# Interface mutations in a minibinder against thiol reductase thioredoxin

## The starting interface

The starting design was a 72-residue minibinder that laid its second and third helices against thiol reductase thioredoxin from Aeromonadales. All structures and binding effects described here were computed rather than measured.

Target sequence: MLSVTGQSQLDILLAGHPAVLVLYGGRHCGVCQAFKPRLQQLLAGQFPQVLACYADCQADSASLCAQQGVMALPVVQLWFEGKRFAEFFRVFSLSDIQQALERPYAFLFNKQ

Starting design: SIAEIRAERLRARRIAQLKEMEAKLRALGSPSAEFVKGVIEELAKAEPENIRIYFGIGRRIFMKAMEEIKNQ

A model of the two together, with the target as the first chain:
């Protein structure tokens, strides 16, 4: 996953990539650390053209997380065409993320 | 609400634009017409905040298909 530490950096990535996922986690968040490798595996296997980003809200990305309104960890955001498409927080699964990605990803990257 | 009315007017306008793009691709024999039709279907049921995203996706499909036709 690409580390993202600031809003300006995120804005550049969103402008340059049609599909971006941001995982907001923390170095002291056990759930985040267990979830991160499973999310990476899903993206690499099924959605390889999604730019996968990680923000450590308990370290260098604290300001970014605050600006994005991240209130608890983990949070996952899906960005398509530079706009936030979905946000997952509190109770969600890899299946929820997979289902949300399928249609817009297919339209963007699966040519006939 | 006023926000809901504005969102539904935007939805209707963007669908009309995508239907024009679909029709053009179909007239040119592009298989991408079916992909634009699929985007219209998702836009029609999308949350208001996602209207612009699906329109952007549909336009990208259209522009890419038109470029492919130009280079054939």
């Amino acid at each position: 996953m690409l580390s993202v530490t600031g809003q300006s950096q995120l804005d550049i990535l969103l402008a340059g990539h049609p599909a971006v996922l941001v995982l907001y986690g923390g170095r002291h968040c056990g759930v985040c650390q267990a979830f991160k490798p499973r999310l990476q595996q899903l993206l690499a296997g099924q959605f390889p053209q999604v730019l996968a980003c990680y923000a450590d809200c308990q370290a260098d990305s604290a300001s970014l997380c605050a600006q994005q309104g991240v209130m608890a960890l983990p949070v996952v955001q899906l960005w398509f065409e530079g706009k936030r498409f979905a946000e997952f927080f509190r109770v969600f699964s890899l299946s929820d993320i997979q289902q949300a990605l399928e249609r817009p990803y297919a339209f963007l990257f699966n040519k006939q | 609400s006023i926000a809901e009315i504005r969102a539904e007017r935007l939805r209707a306008r963007r669908i009309a634009q995508l239907k024009e793009m679909e029709a053009k691709l179909r007239a040119l024999g592009s298989p991408s017409a079916e992909f634009v039709k699929g985007v219209i279907e998702e836009l029609a049921k999308a949350e208001p905040e996602n209207i612009r995203i699906y329109f952007g996706i549909g336009r990208r499909i259209f522009m890419k298909a038109m470029e492919e036709i130009k280079n054939q």

On binder helix 2, Phe35 touched target Gln112, while Val39 and Glu42 met target Phe107, and Glu42 formed a salt bridge with target Arg103. Binder helix 3 spanned a hydrophobic patch on a target helix (Pro104, Phe107, Leu108) and the neighbouring strands and loop (Phe80, Glu81, Lys83, Phe85). Each trial mutated the best binder so far, termed the parent.

## The strand edge and the Phe107 patch

Trial 1 changed asparagine 50 to glutamate and lysine 64 to glutamate. Asn50 lay against target Phe85 and hydrogen-bonded to its backbone; Lys64 had no steady partner. Versus the parent, the variant was predicted to be much the weaker binder. It had no reliable bound position. Loss of the hydrogen bond may have contributed, but the mutations were not separated.

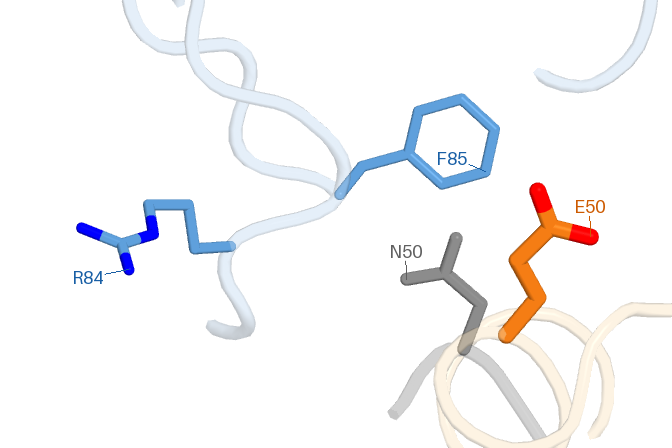
Asparagine 50 (gray) to glutamate (orange), with target Arg84 and Phe85 (blue). Here and below, any dashes link polar atoms that lie close in one sampled model; only those that persist from model to model count as bonds in the text.

Trial 2 changed isoleucine 57 to tryptophan and lysine 64 to tyrosine. Ile57 rested on target Pro104, Phe107 and Leu108, whereas Lys64 made no lasting contact. The substitutions reduced predicted affinity. The binding mode became uncertain, possibly because the bulky indole crowded the patch.

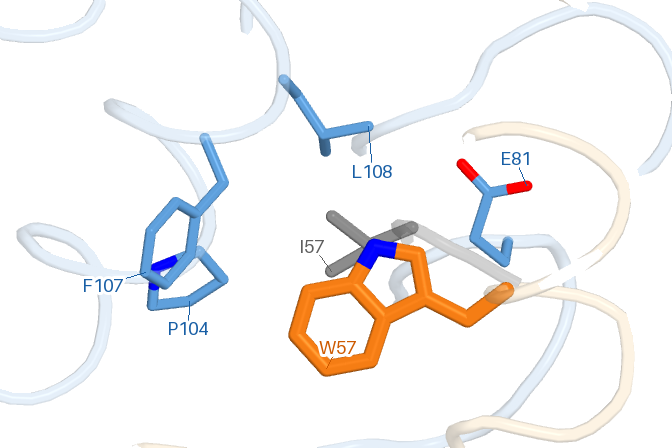
Isoleucine 57 to tryptophan, overlaid on the parent's pose near target Pro104, Phe107 and Leu108.

Trial 3 changed phenylalanine 35 to isoleucine and valine 39 to glutamate, replacing residues that touched target Gln112 and Phe107, respectively. By the model's reckoning, the variant bound far more weakly than the parent. No convincing complex emerged. A carboxylate against the aromatic ring could have been costly, although either mutation might have been responsible.

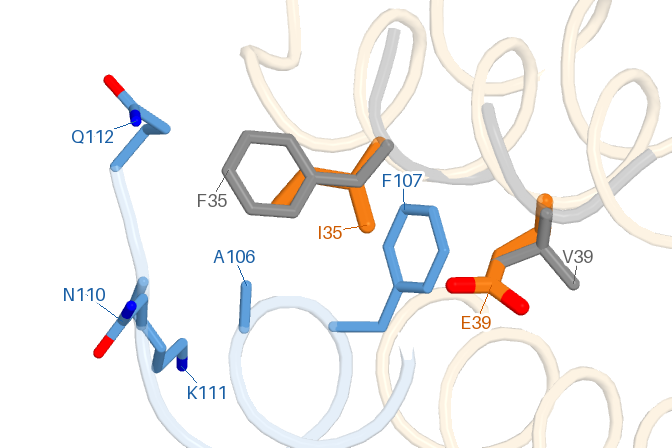
Phenylalanine 35 to isoleucine and valine 39 to glutamate, overlaid on the parent's pose near target Phe107 and Gln112.

Trial 4 changed glutamate 42, which paired with target Arg103 and leaned on Phe107, to aspartate. With this mutation, computed binding went down sharply. The binder could not be placed with confidence. Shorter reach may have mattered in this parent, but the contacts did not establish a cause.

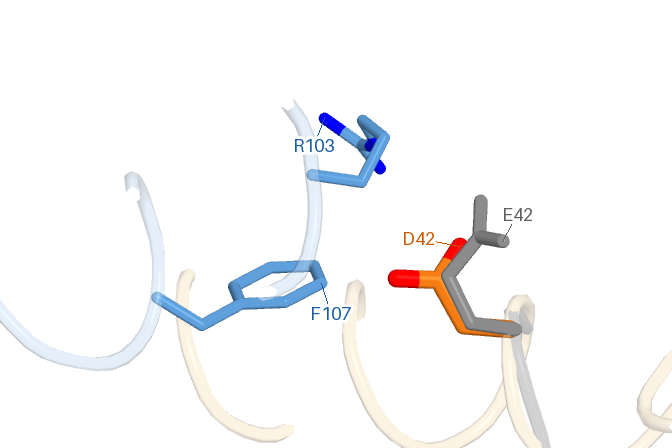
Glutamate 42 to aspartate, overlaid on the parent's pose near target Arg103 and Phe107.

## Around target Glu81

Trial 5 changed glycine 56, which only grazed target Glu81, to histidine. Introduced into this binder, histidine was a major setback for predicted binding. No dependable pose was found, perhaps because the rigid, polar ring fitted poorly here.

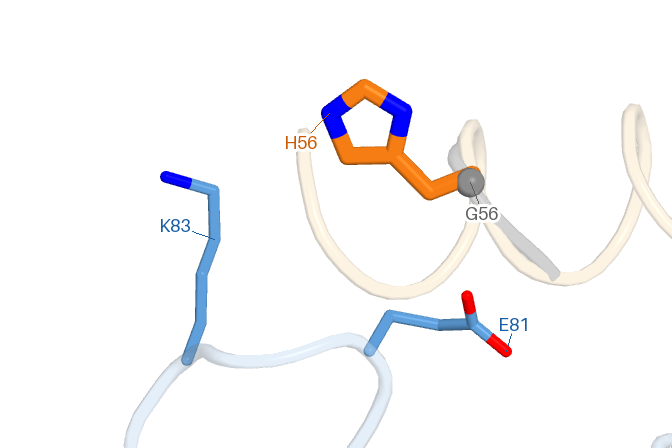
Glycine 56 to histidine, with target Glu81 and Lys83.

Trial 6 changed the same glycine 56, beside target Glu81, to leucine. Carrying leucine, the binder was expected to bind far more strongly than the parent. Leu56 lay against target Glu81 and Lys83, and binder Phe35 gained contact with target Phe107. The aliphatic side chain probably covered the hydrocarbon portions of the charged residues, which glycine could not do. This variant became the parent.

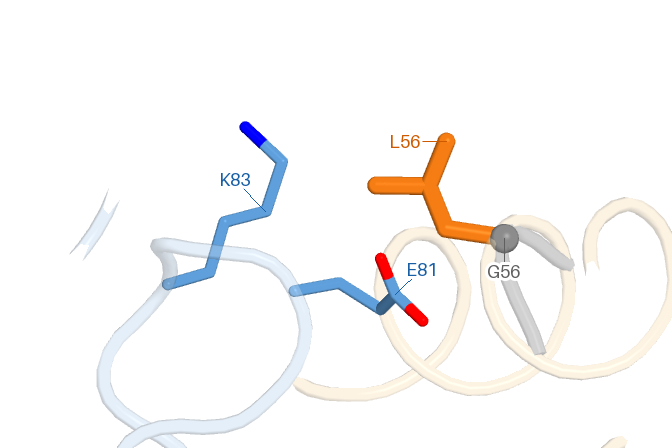
Glycine 56 to leucine, with target Glu81 and Lys83.

Trial 7 changed arginine 60 to asparagine and isoleucine 61 to alanine. Arg60 touched target Pro18 and formed a salt bridge with Glu81; Ile61 met target Phe107. Against the parent, the variant was modelled as a far weaker binder. Its placement was unresolved. The shorter side chains presumably gave up both charge pairing and hydrophobic cover.

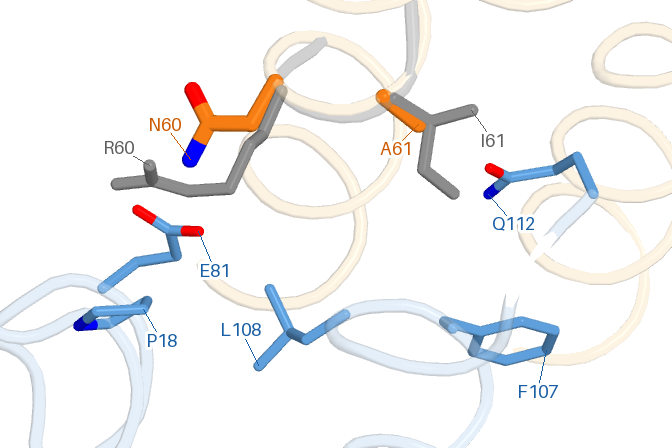
Arginine 60 to asparagine and isoleucine 61 to alanine, overlaid on the parent's pose near target Pro18, Glu81 and Phe107.

## The hydrophobic centre

Trial 8 changed isoleucine 57, seated on target Pro104, Phe107 and Leu108, to arginine. The substitution greatly reduced predicted affinity. No well-defined complex remained, consistent with the cost of burying a charge among nonpolar residues.

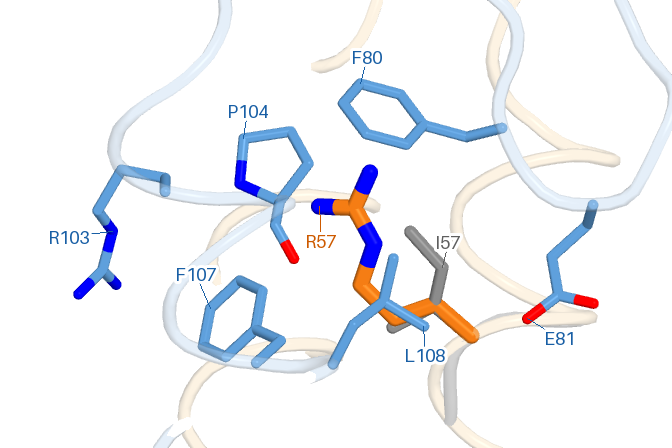
Isoleucine 57 to arginine, overlaid on the parent's pose near target Pro104, Phe107 and Leu108.

Trial 9 changed isoleucine 57, on that same patch, to tryptophan alone. By the model's reckoning, this was a much weaker binder than the parent. Its pose was uncertain, suggesting that hydrophobicity could not compensate for an unsuitable shape.

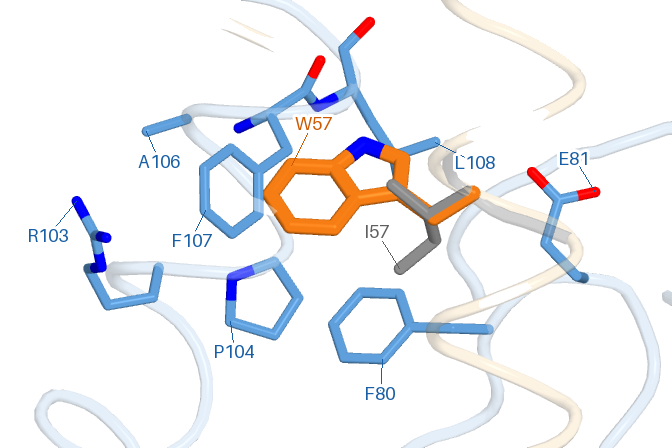
Isoleucine 57 to tryptophan, overlaid on the parent's pose near target Phe80, Pro104, Phe107 and Leu108.

Trial 10 changed isoleucine 57 to tyrosine, again opposite target Pro104, Phe107 and Leu108. With this mutation, computed binding fell steeply. No reliable arrangement emerged; like tryptophan, tyrosine was probably too bulky for the site.

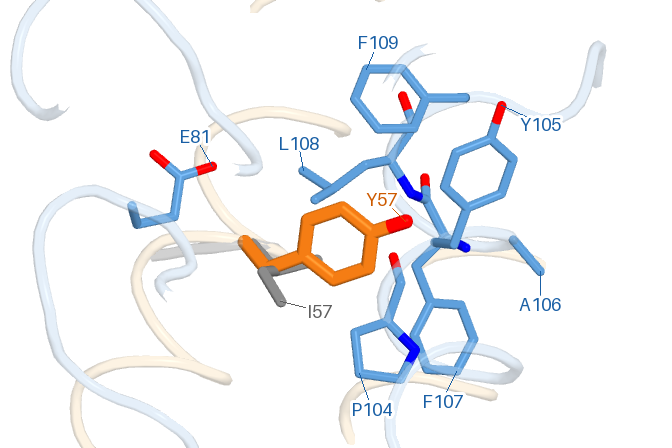
Isoleucine 57 to tyrosine, overlaid on the parent's pose near target Pro104, Phe107 and Leu108.

Trial 11 changed isoleucine 53, which contacted target Lys83 and Phe85, to phenylalanine. In this binder, the mutation was a large setback for predicted binding. The bound orientation was unclear. The larger ring may have held helix 3 away from the target strands.

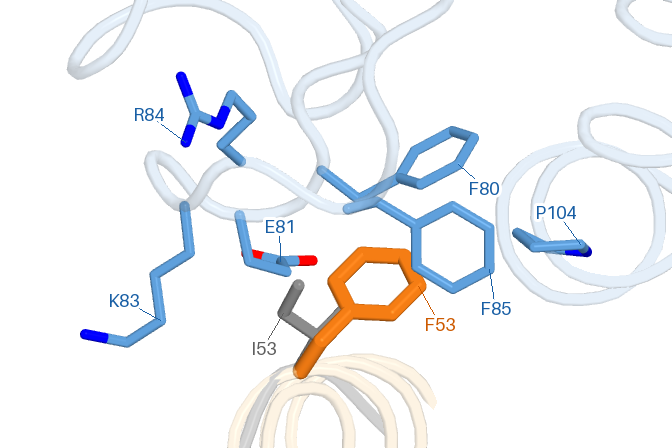
Isoleucine 53 to phenylalanine, overlaid on the parent's pose near target Phe80, Lys83 and Phe85.

Trial 12 changed tyrosine 54 to valine and isoleucine 57 to tryptophan. Tyr54 lay on target Phe85, and Ile57 on the target's hydrophobic patch. Carrying both mutations, the binder was expected to be far weaker than the parent. It lacked a credible pose, so the smaller residue at 54 apparently did not make tryptophan acceptable.

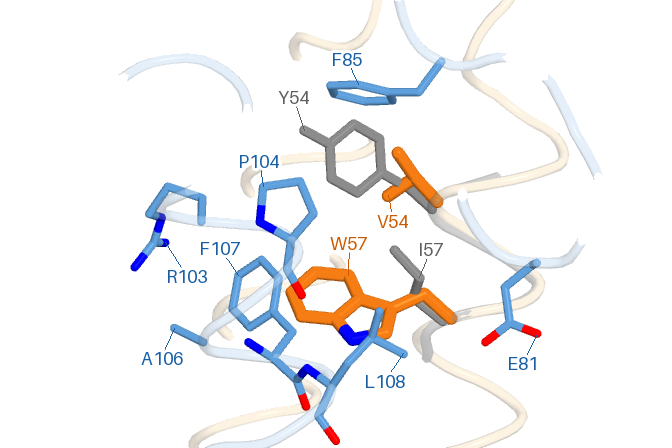
Tyrosine 54 to valine and isoleucine 57 to tryptophan, overlaid on the parent's pose near target Phe85, Pro104 and Phe107.

Trial 13 changed isoleucine 57 to leucine and isoleucine 61 to leucine. Both isoleucines touched target Phe107, and Ile57 also met target Pro104 and Leu108. Versus the parent, the variant was predicted to bind much more weakly. Leu61 still touched target Phe107, but binder Phe35 lost that contact, as did Leu57, which met target Glu81, Pro104 and Leu108. Altered branching may therefore have loosened the fit around the ring.

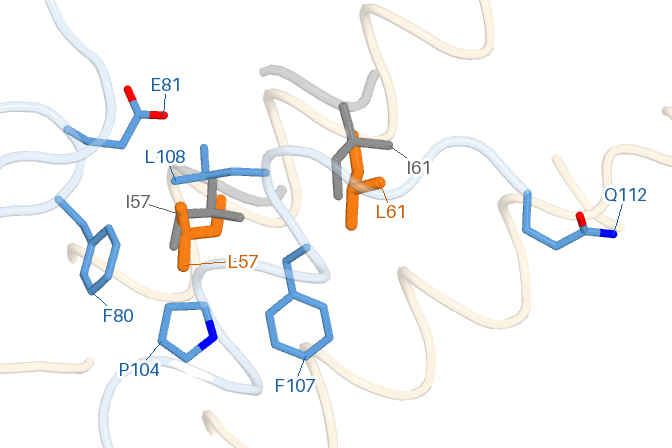
Isoleucines 57 and 61 to leucine, with target Glu81, Pro104, Phe107 and Leu108.

## The target's C-terminal helix and tail

Trial 14 changed phenylalanine 35 to lysine and glutamate 42 to aspartate. Phe35 touched target Phe107, Asn110 and Gln112, while Glu42 engaged target Arg103 and Phe107. The substitutions enhanced predicted affinity, and both were carried forward. Lys35 hydrogen-bonded to the backbone of target Phe107 and Asn110 and lay against Phe107 and Gln112. Asp42 kept the glutamate's contacts, including the salt bridge. The new hydrogen bonds offered a plausible explanation, but lysine was never tested alone, and aspartate had been tested alone only in an earlier parent.

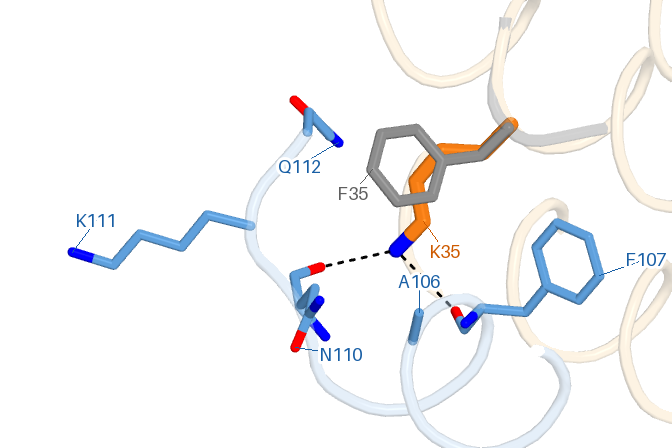
Phenylalanine 35 to lysine, with target Phe107, Asn110 and Gln112.

Trial 15 changed isoleucine 57, now contacting target Phe107 and Leu108, to lysine. The model judged the variant a far weaker binder than the parent. It had no settled position, probably because lysine, like arginine, brought charge into a nonpolar site.

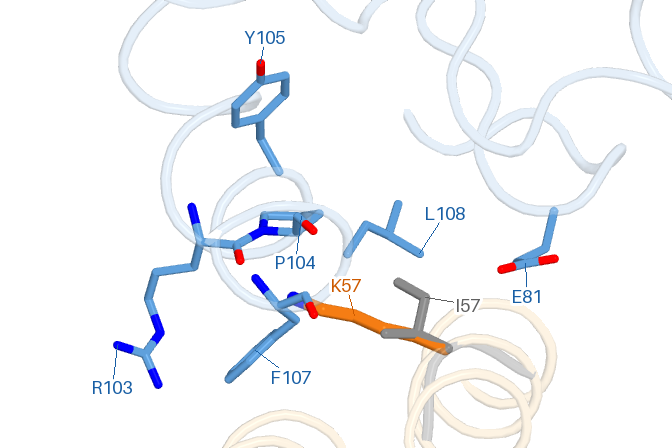
Isoleucine 57 to lysine, overlaid on the parent's pose near target Pro104, Phe107 and Leu108.

## The polar rim

Trial 16 changed arginine 52, which lay against target Lys83, to glutamate. With this mutation, computed binding went up, and the variant became the parent. Glu52 touched the same lysine without an evident salt bridge, so contacts alone did not explain the gain. Relief of repulsion between positive charges was a likely contributor.

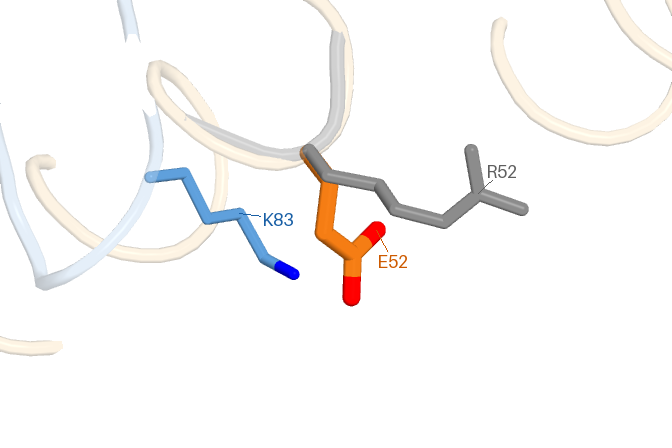
Arginine 52 to glutamate, with target Lys83.

Trial 17 changed serine 32, in marginal contact with target Gln112, to glutamate. Carrying this mutation, the binder was predicted to bind about as well as the parent, which was retained. Glu32 likewise only brushed Gln112 and was probably too peripheral to matter. Binder Ile57 lost contact with target Pro104 at no apparent cost.

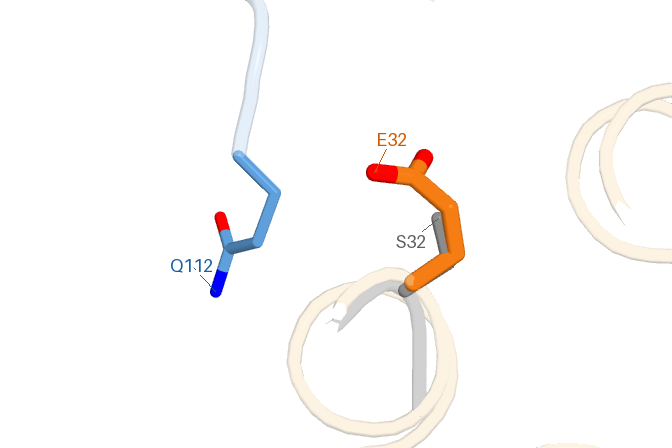
Serine 32 to glutamate, with target Gln112.

## The whole interface

The best design came from trial 16 and combined phenylalanine 35 to lysine, glutamate 42 to aspartate, arginine 52 to glutamate and glycine 56 to leucine. Its interface was confidently modelled, and its predicted binding far exceeded that of the start.

Final design: SIAEIRAERLRARRIAQLKEMEAKLRALGSPSAEKVKGVIEDLAKAEPENIEIYFLIGRRIFMKAMEEIKNQ

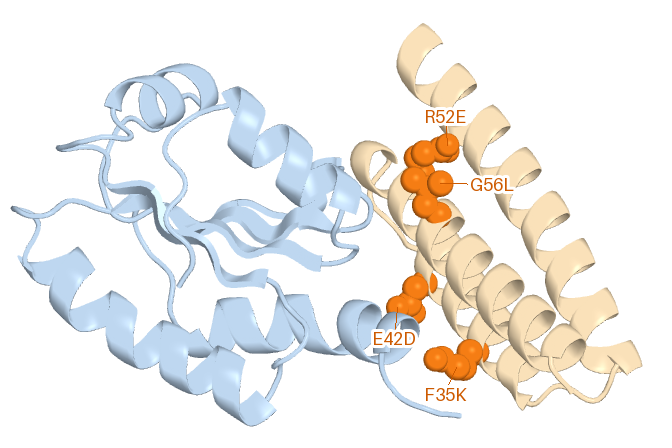
The final complex, with the target pale blue, the binder pale orange and side chains differing from the start as orange spheres.

Overall, the predictions favored a closely fitted aliphatic core: binder Ile57 on target Pro104, Phe107 and Leu108, Val39 and Ile61 against target Phe107, and Ile53 on the target strands. Extending this core with Leu56, against target Glu81 and Lys83, gave the largest predicted gain.

Around the core, they favored complementary polar groups: binder Lys35 donating hydrogen bonds to the target backbone, an acid at 42 facing target Arg103, Glu52 beside target Lys83, and Arg60 paired with target Glu81. Binder Asn50 and Tyr54 held target Phe85. Support for positions 35, 39, 50, 54, 60 and 61 came only from contacts and combined mutations.

The predictions disfavored aromatic or positively charged residues at binder position 57, phenylalanine at 53 and histidine at 56. Even conservative changes warranted caution: paired leucines at 57 and 61 fared poorly, and aspartate at 42 was accepted only in designs that also carried Lys35 and Leu56.